Tuning a nanobody against the transcriptional regulator SlyA

The starting design is a 116-residue nanobody that sits mainly against the helices near SlyA's C-terminus.

Target sequence: MRTKINPDSFGFLISDIGRLSRGVFEREIEAAELPVTAAEARVLAHMARCGATRQHMLAESLGMTPMSLTGFLDRLEAAELIARTADPNDRRAKIASLTPRANDILSQIAQAGARVETIISEGLTPEQWQTFRATALTLRQNLSASRGATCKSEAAE

Starting nanobody: QVQLVESGGGLVQPGGRLRLSCAASGFDLSLFNVQWYRQSPGTERELVAAIMAGGGTTDYGDSVKGRFTISRDNAKTTVYLEMNSLKPEDTATYYCSASAFLFEYWGRGTQVTVSS

Computed backbone of the complex, before any changes:
Amino acid sequence: MRTKINPDSFGFLISDIGRLSRGVFEREIEAAELPVTAAEARVLAHMARCGATRQHMLAESLGMTPMSLTGFLDRLEAAELIARTADPNDRRAKIASLTPRANDILSQIAQAGARVETIISEGLTPEQWQTFRATALTLRQNLSASRGATCKSEAAE
Amino acid sequence: QVQLVESGGGLVQPGGRLRLSCAASGFDLSLFNVQWYRQSPGTERELVAAIMAGGGTTDYGDSVKGRFTISRDNAKTTVYLEMNSLKPEDTATYYCSASAFLFEYWGRGTQVTVSS
């Protein structure tokens, strides 16, 4: 008997949903014609999630190399959407944070996000959608107990 | 700044009716999934009703099924909660929320008081 890959296994479904939802998000951001690229919008949204954070932690949580992240942060700082300051306790570290100028762009990113959520949740009831979210939170909690968490690991324990 | 605004609360006798409205300043609410929650002092916030964007599928908490109706206006810019056959236990602050993929917005709430 030959072992066969299940294309609809949990592992593939989760990976596919993550990749596909990012693709939809990027297309919606591009269609909105904002003064940031889709990748920059993703970085800004992630920074809003994390708050002021060291650059290396931000790169790790975004799944980027430090060099790639630095390029994004340089452009966002030039646009005055973020600020970077040296960490007084670690001279090799910089802390990146959003500026108030980012608020308007984040609001526009949120409206693009509403379109994404509508696409993803097509055909679902509110109960099904909320049940999926509650389940996903439990899965993430289980995974965080065995590995590192997101950038704001457990403010809400 | 984007903000949700609830209106239509007030004092009403048992058996009465009210209609709450939820509108947004600064964005098009028709794109969003919208929920009504309520909370009495000393209790947890309770989901009352929800309406999905797009097709407009709805759902309700068990305690309000058959009495409350969530809907959107024709332009889908305003979301309503029609409350009929009100009971004293419906007394609460009612909040609307709008969810977007990475963000969630909340109104400041409107008070509904049901008492004789």

Numbering runs sequentially along each chain, without an antibody scheme. The nanobody's CDR1 lies along target Q111 to T118, its CDR2 covers target T125, P126 and W129, and its CDR3 reaches target S21, F25 and the stretch from L106 to I120. All structures and binding outcomes here come from computation, not experiment. Mutations always belong to the nanobody, and each mutant is built on and compared with the baseline, the best design so far.

Problem: What do D28Y in CDR1 and F101L in CDR3 do together?

Solution: The mutant is predicted to bind more weakly, and it cannot be placed reliably. D28 only grazed target Q111, whereas F101 nestled among target S21, F25, G113, V116 and I120, its backbone hydrogen-bonding to E117. Leucine may fill that pocket poorly, though the two mutations cannot be separated.

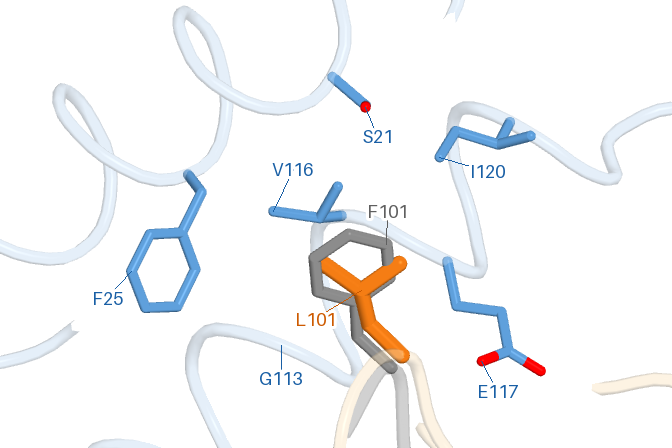
F101L beside target S21, F25, G113, V116, E117 and I120, with the old side chain gray, the new one orange and target residues blue. Dashes in these pictures mark polar contacts in a single prediction; the text counts only contacts that most of the models share.

Problem: How does A53G in CDR2 fare?

Solution: It is predicted to bind more tightly and becomes the baseline. A53 brushed target T118, and glycine makes no lasting contact. Nanobody F32 trades target Q111 for A110, A100 gains target E117, and L31 loses its backbone hydrogen bond to target T118. Removing the methyl may let the loops resettle, but the contacts offer no clear explanation.

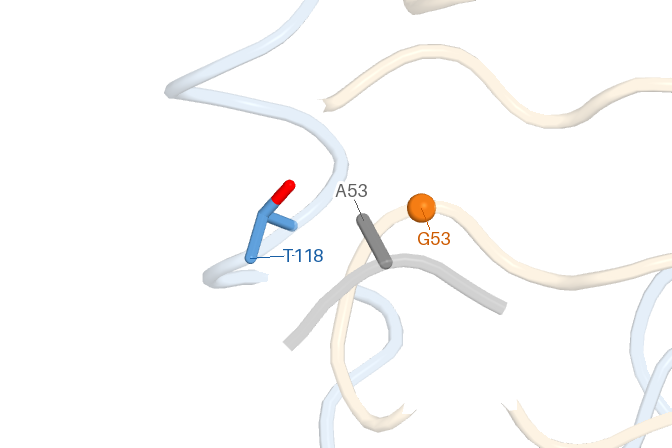
A53G beside target T118.

Problem: What follows from A100V in CDR3?

Solution: Predicted binding is far weaker. Alanine lay against target A114 and E117, while the valine mutant finds no dependable pose. A branched side chain probably lacks room so close to the helix.

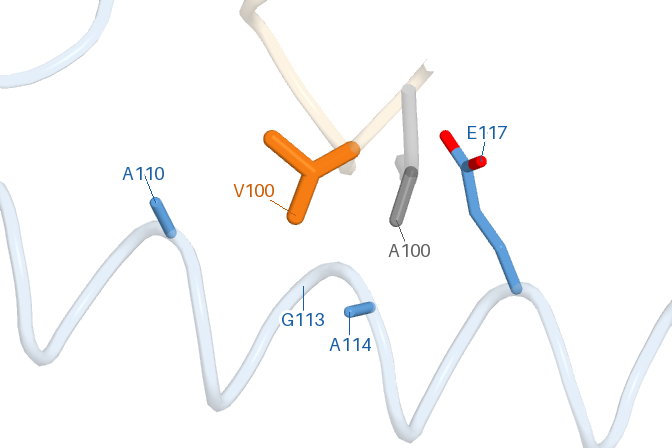
A100V with target A110, G113, A114 and E117.

Problem: What happens with D28R and L31F in CDR1 plus G53E in CDR2?

Solution: This mutant is predicted to bind far more weakly, in a shifted pose. D28's backbone hydrogen-bonded to target Q111, but arginine only skims target D104 and S107. Position 31 moves from target A114 and R115 to S107 and Q111. E53, unlike glycine, touches target A114 and hydrogen-bonds to Q111. Nanobody F27, F32 and M52 each lose a contact, and the gains evidently do not compensate.

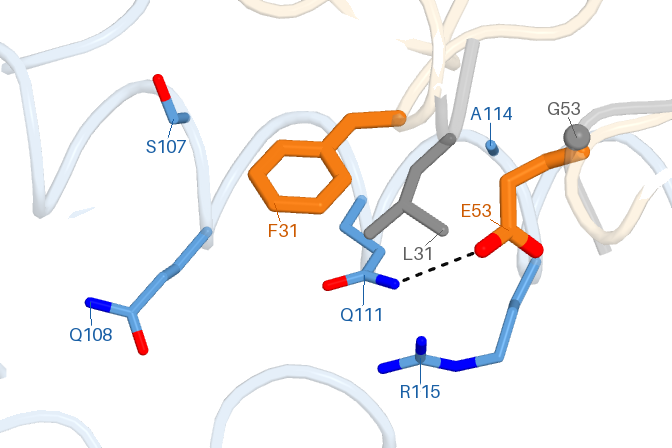
L31F and G53E near target S107, Q108, Q111, A114 and R115, with the old binder laid onto the new pose.

Problem: How do F27Y and F32I in CDR1 combine with S99R in CDR3?

Solution: They are predicted to bind more weakly. Position 27 still rests on target Q111, but I32 keeps only A114 of phenylalanine's two target partners, A110 and A114. S99 lightly touched target E117, whereas arginine sits near target R133, another positive charge. Nanobody N33 also loses its hydrogen bond to target E117. Repulsion and reduced packing may both contribute.

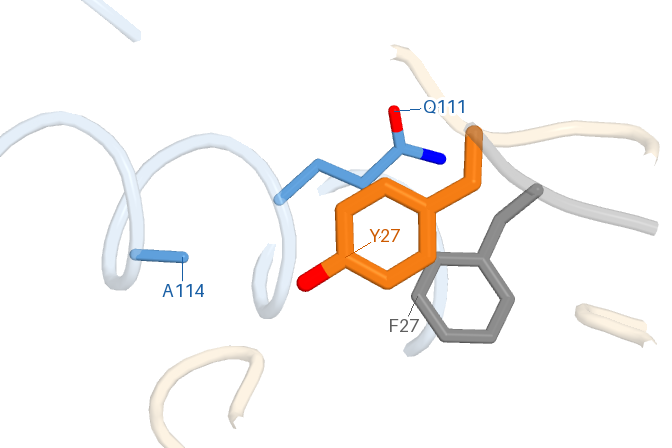
F27Y with target Q111 and A114.

Problem: What comes of A50G in CDR2 with F103Y in CDR3?

Solution: Predicted binding is about unchanged, so the baseline stays. Glycine retains little of alanine's contact with target P126, and Y103 meets only target A110, where phenylalanine also met L106 and I109. The pose shifts and nanobody F101 picks up target I109 and A110, perhaps offsetting those losses.

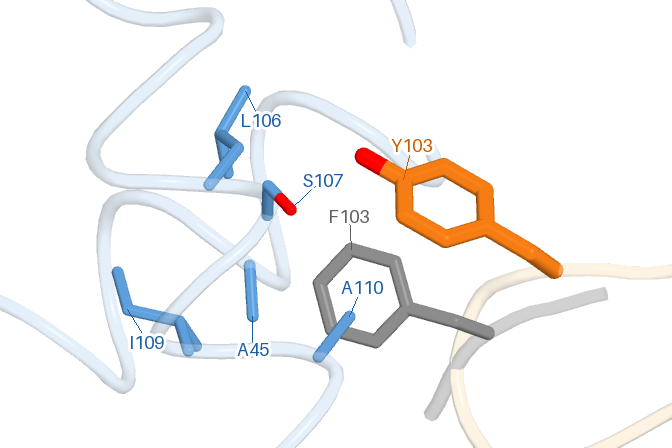
F103Y among target A45, L106, S107, I109 and A110.

Problem: What about F27I, M52L and F101P, one in each CDR?

Solution: The trio is predicted to bind far more weakly and has no trustworthy pose. F27 rested on target Q111, and M52 on target T125, P126 and W129. Proline at 101 lacks both the aromatic ring and the backbone NH that could bond to target E117, making it a likely but unproven cause.

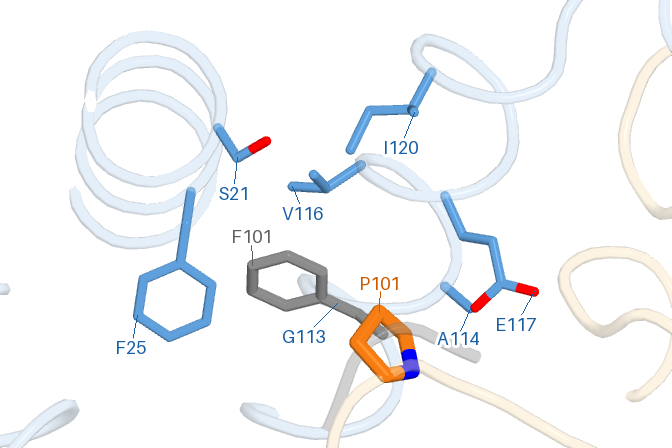
F101P among target S21, F25, G113, A114, V116, E117 and I120.

Problem: What does G54Y in CDR2 do?

Solution: It leaves predicted binding much the same and is not kept. Glycine hardly reached target T118, while tyrosine lies against T118 and E122. Nanobody L31 and S99 gain hydrogen bonds, but F32 and A100 each lose a contact. There seems to be room for a ring here, without net benefit.

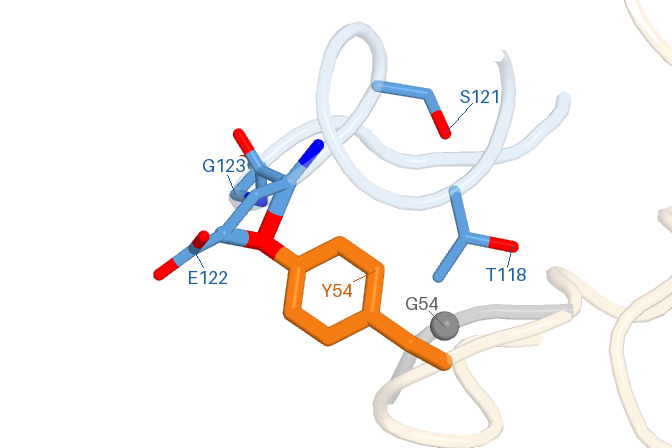
G54Y near target T118, S121, E122 and G123.

Problem: What is the effect of F101G alone?

Solution: Far weaker binding is predicted, with no reliable placement. Glycine removes the side chain that spanned target F25, V116 and I120. It could still offer a backbone hydrogen bond, so the loss suggests that filling this hydrophobic pocket anchors the interface.

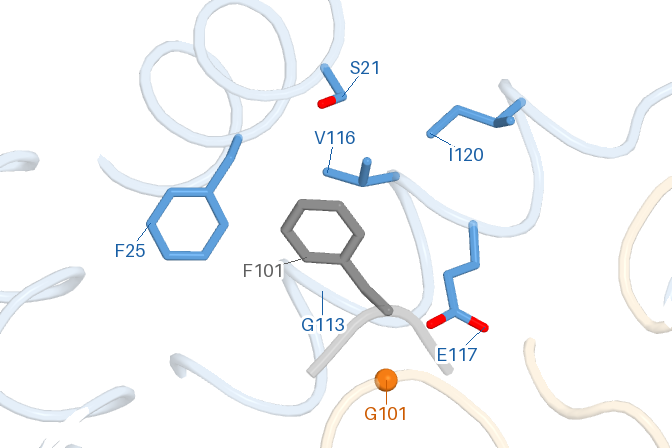
F101G with target S21, F25, G113, V116, E117 and I120.

Problem: How does D59N in CDR2 fare alongside A100Y and F101T?

Solution: The combination is predicted to bind far more weakly, and its pose is uncertain. D59 touched target P126 and lay near the like-charged E127, a repulsion asparagine should remove. However, tyrosine probably crowds target A114 and E117 while threonine underfills the pocket. Their separate effects are unknown.

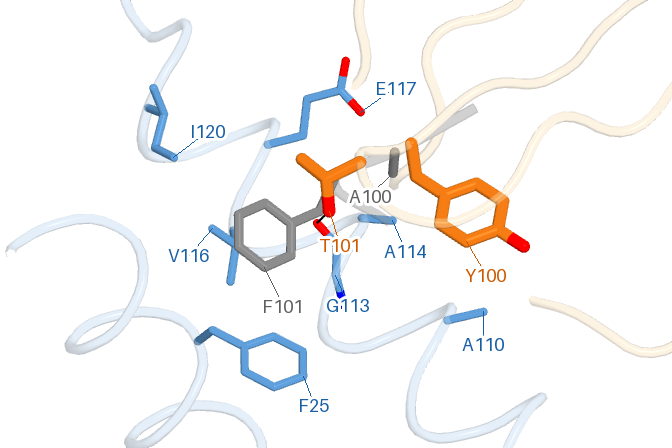
F101T and A100Y near target F25, A110, G113, A114, V116, E117 and I120.

Problem: What results from M52N in CDR2?

Solution: The mutant is predicted to bind more weakly. Methionine covered target T125, P126 and W129. Asparagine keeps only P126 and adds a hydrogen bond to the target L124 backbone. That bond apparently cannot replace a long, nonpolar side chain against tryptophan.

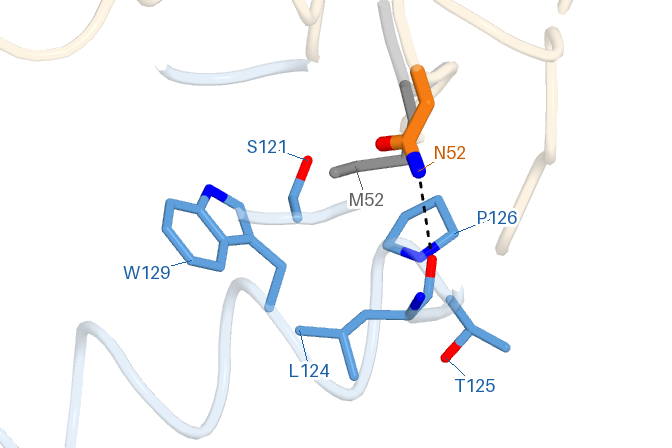
M52N with target S121, L124, T125, P126 and W129.

Problem: How does F101W compare?

Solution: It is predicted to bind about as tightly, and the baseline is retained. Tryptophan keeps phenylalanine's pocket contacts and the backbone bond to target E117. The pocket appears to accept a larger aromatic without rewarding it.

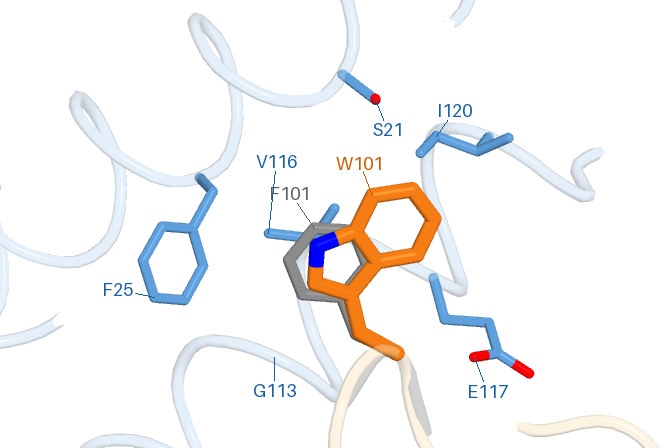
F101W among target S21, F25, G113, V116, E117 and I120.

Problem: What happens when G54Y is paired with F101K?

Solution: Predicted binding becomes far weaker, and no pose is convincing. G54Y, near target T118, was neutral alone, which points to lysine. Its flexible, charged side chain is probably a poor substitute for a ring among target F25, V116 and I120.

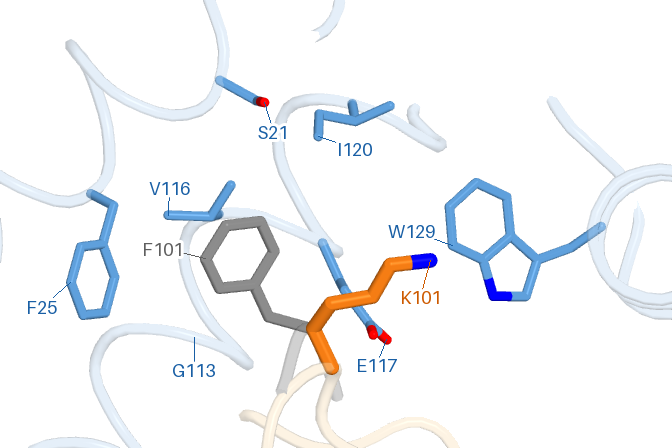
F101K near target S21, F25, G113, V116, E117, I120 and W129.

Problem: What do L31D in CDR1 and G55R and G56D in CDR2 produce?

Solution: This mutant is predicted to bind more tightly, and all three mutations enter the baseline. D31 keeps leucine's contacts with target A114 and R115 and restores the backbone hydrogen bond to T118. Neither glycine had a steady partner. R55 now forms a salt bridge with target E122, while D56 remains unengaged. Charge matching, including aspartate near target R115, plausibly helps, but no mutation is tested alone.

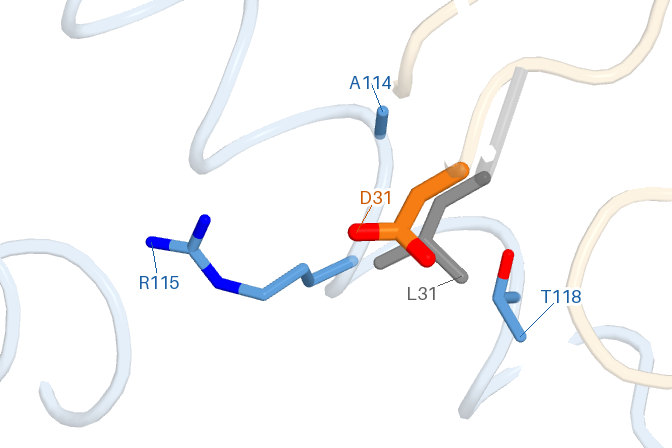
L31D beside target A114, R115 and T118.

Problem: What is the outcome of F27I with F101Y?

Solution: The pair is predicted to bind more tightly and is kept. Position 27 only brushes target S107 and Q111 before and after. Y101 preserves phenylalanine's contacts and adds hydrogen bonds to target S21 and, backbone to backbone, G113. A ring with a polar tip seems suited to a hydrophobic pocket edged by serine, although F27I may contribute too.

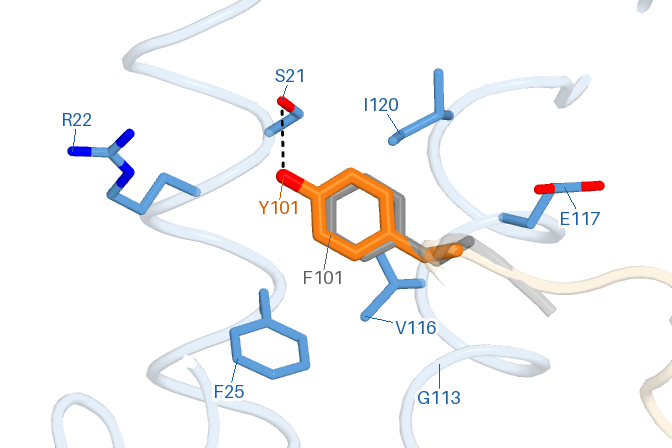
F101Y among target S21, R22, F25, G113, V116, E117 and I120.

That mutant is the best overall, carrying F27I, L31D, A53G, G55R, G56D and F101Y. It is predicted to bind far more tightly than the start, with moderate confidence in the modelled interface.

Final nanobody: QVQLVESGGGLVQPGGRLRLSCAASGIDLSDFNVQWYRQSPGTERELVAAIMGGRDTTDYGDSVKGRFTISRDNAKTTVYLEMNSLKPEDTATYYCSASAYLFEYWGRGTQVTVSS

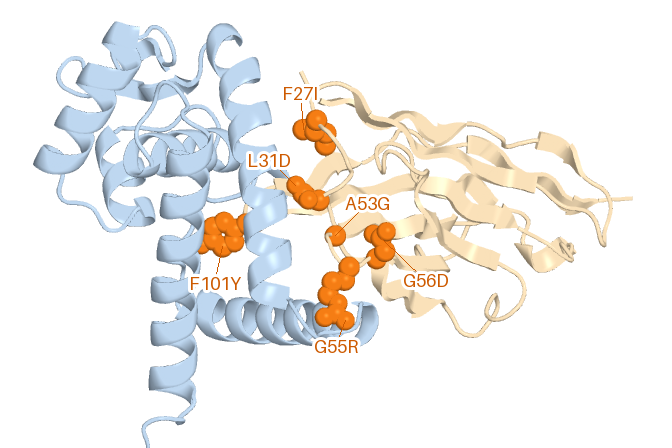
The final complex, with the target pale blue, the nanobody pale orange and side chains that differ from the start as orange spheres.

Against SlyA, the predictions favor an aromatic at nanobody position 101, filling the pocket of target F25, V116 and I120, with tyrosine also reaching S21. They favor small residues at 100 and 53, and methionine at 52 against target W129. In the best design, nanobody F32 and F103 cover the helix around target A110, N33 hydrogen-bonds to target E117, and D31, R55 and E104 lie by the oppositely charged target R115, E122 and R133, though these are not tested singly. The predictions argue against non-aromatic residues at 101, extra bulk at 100, a short polar residue at 52 and, less certainly, a positive charge near target R133.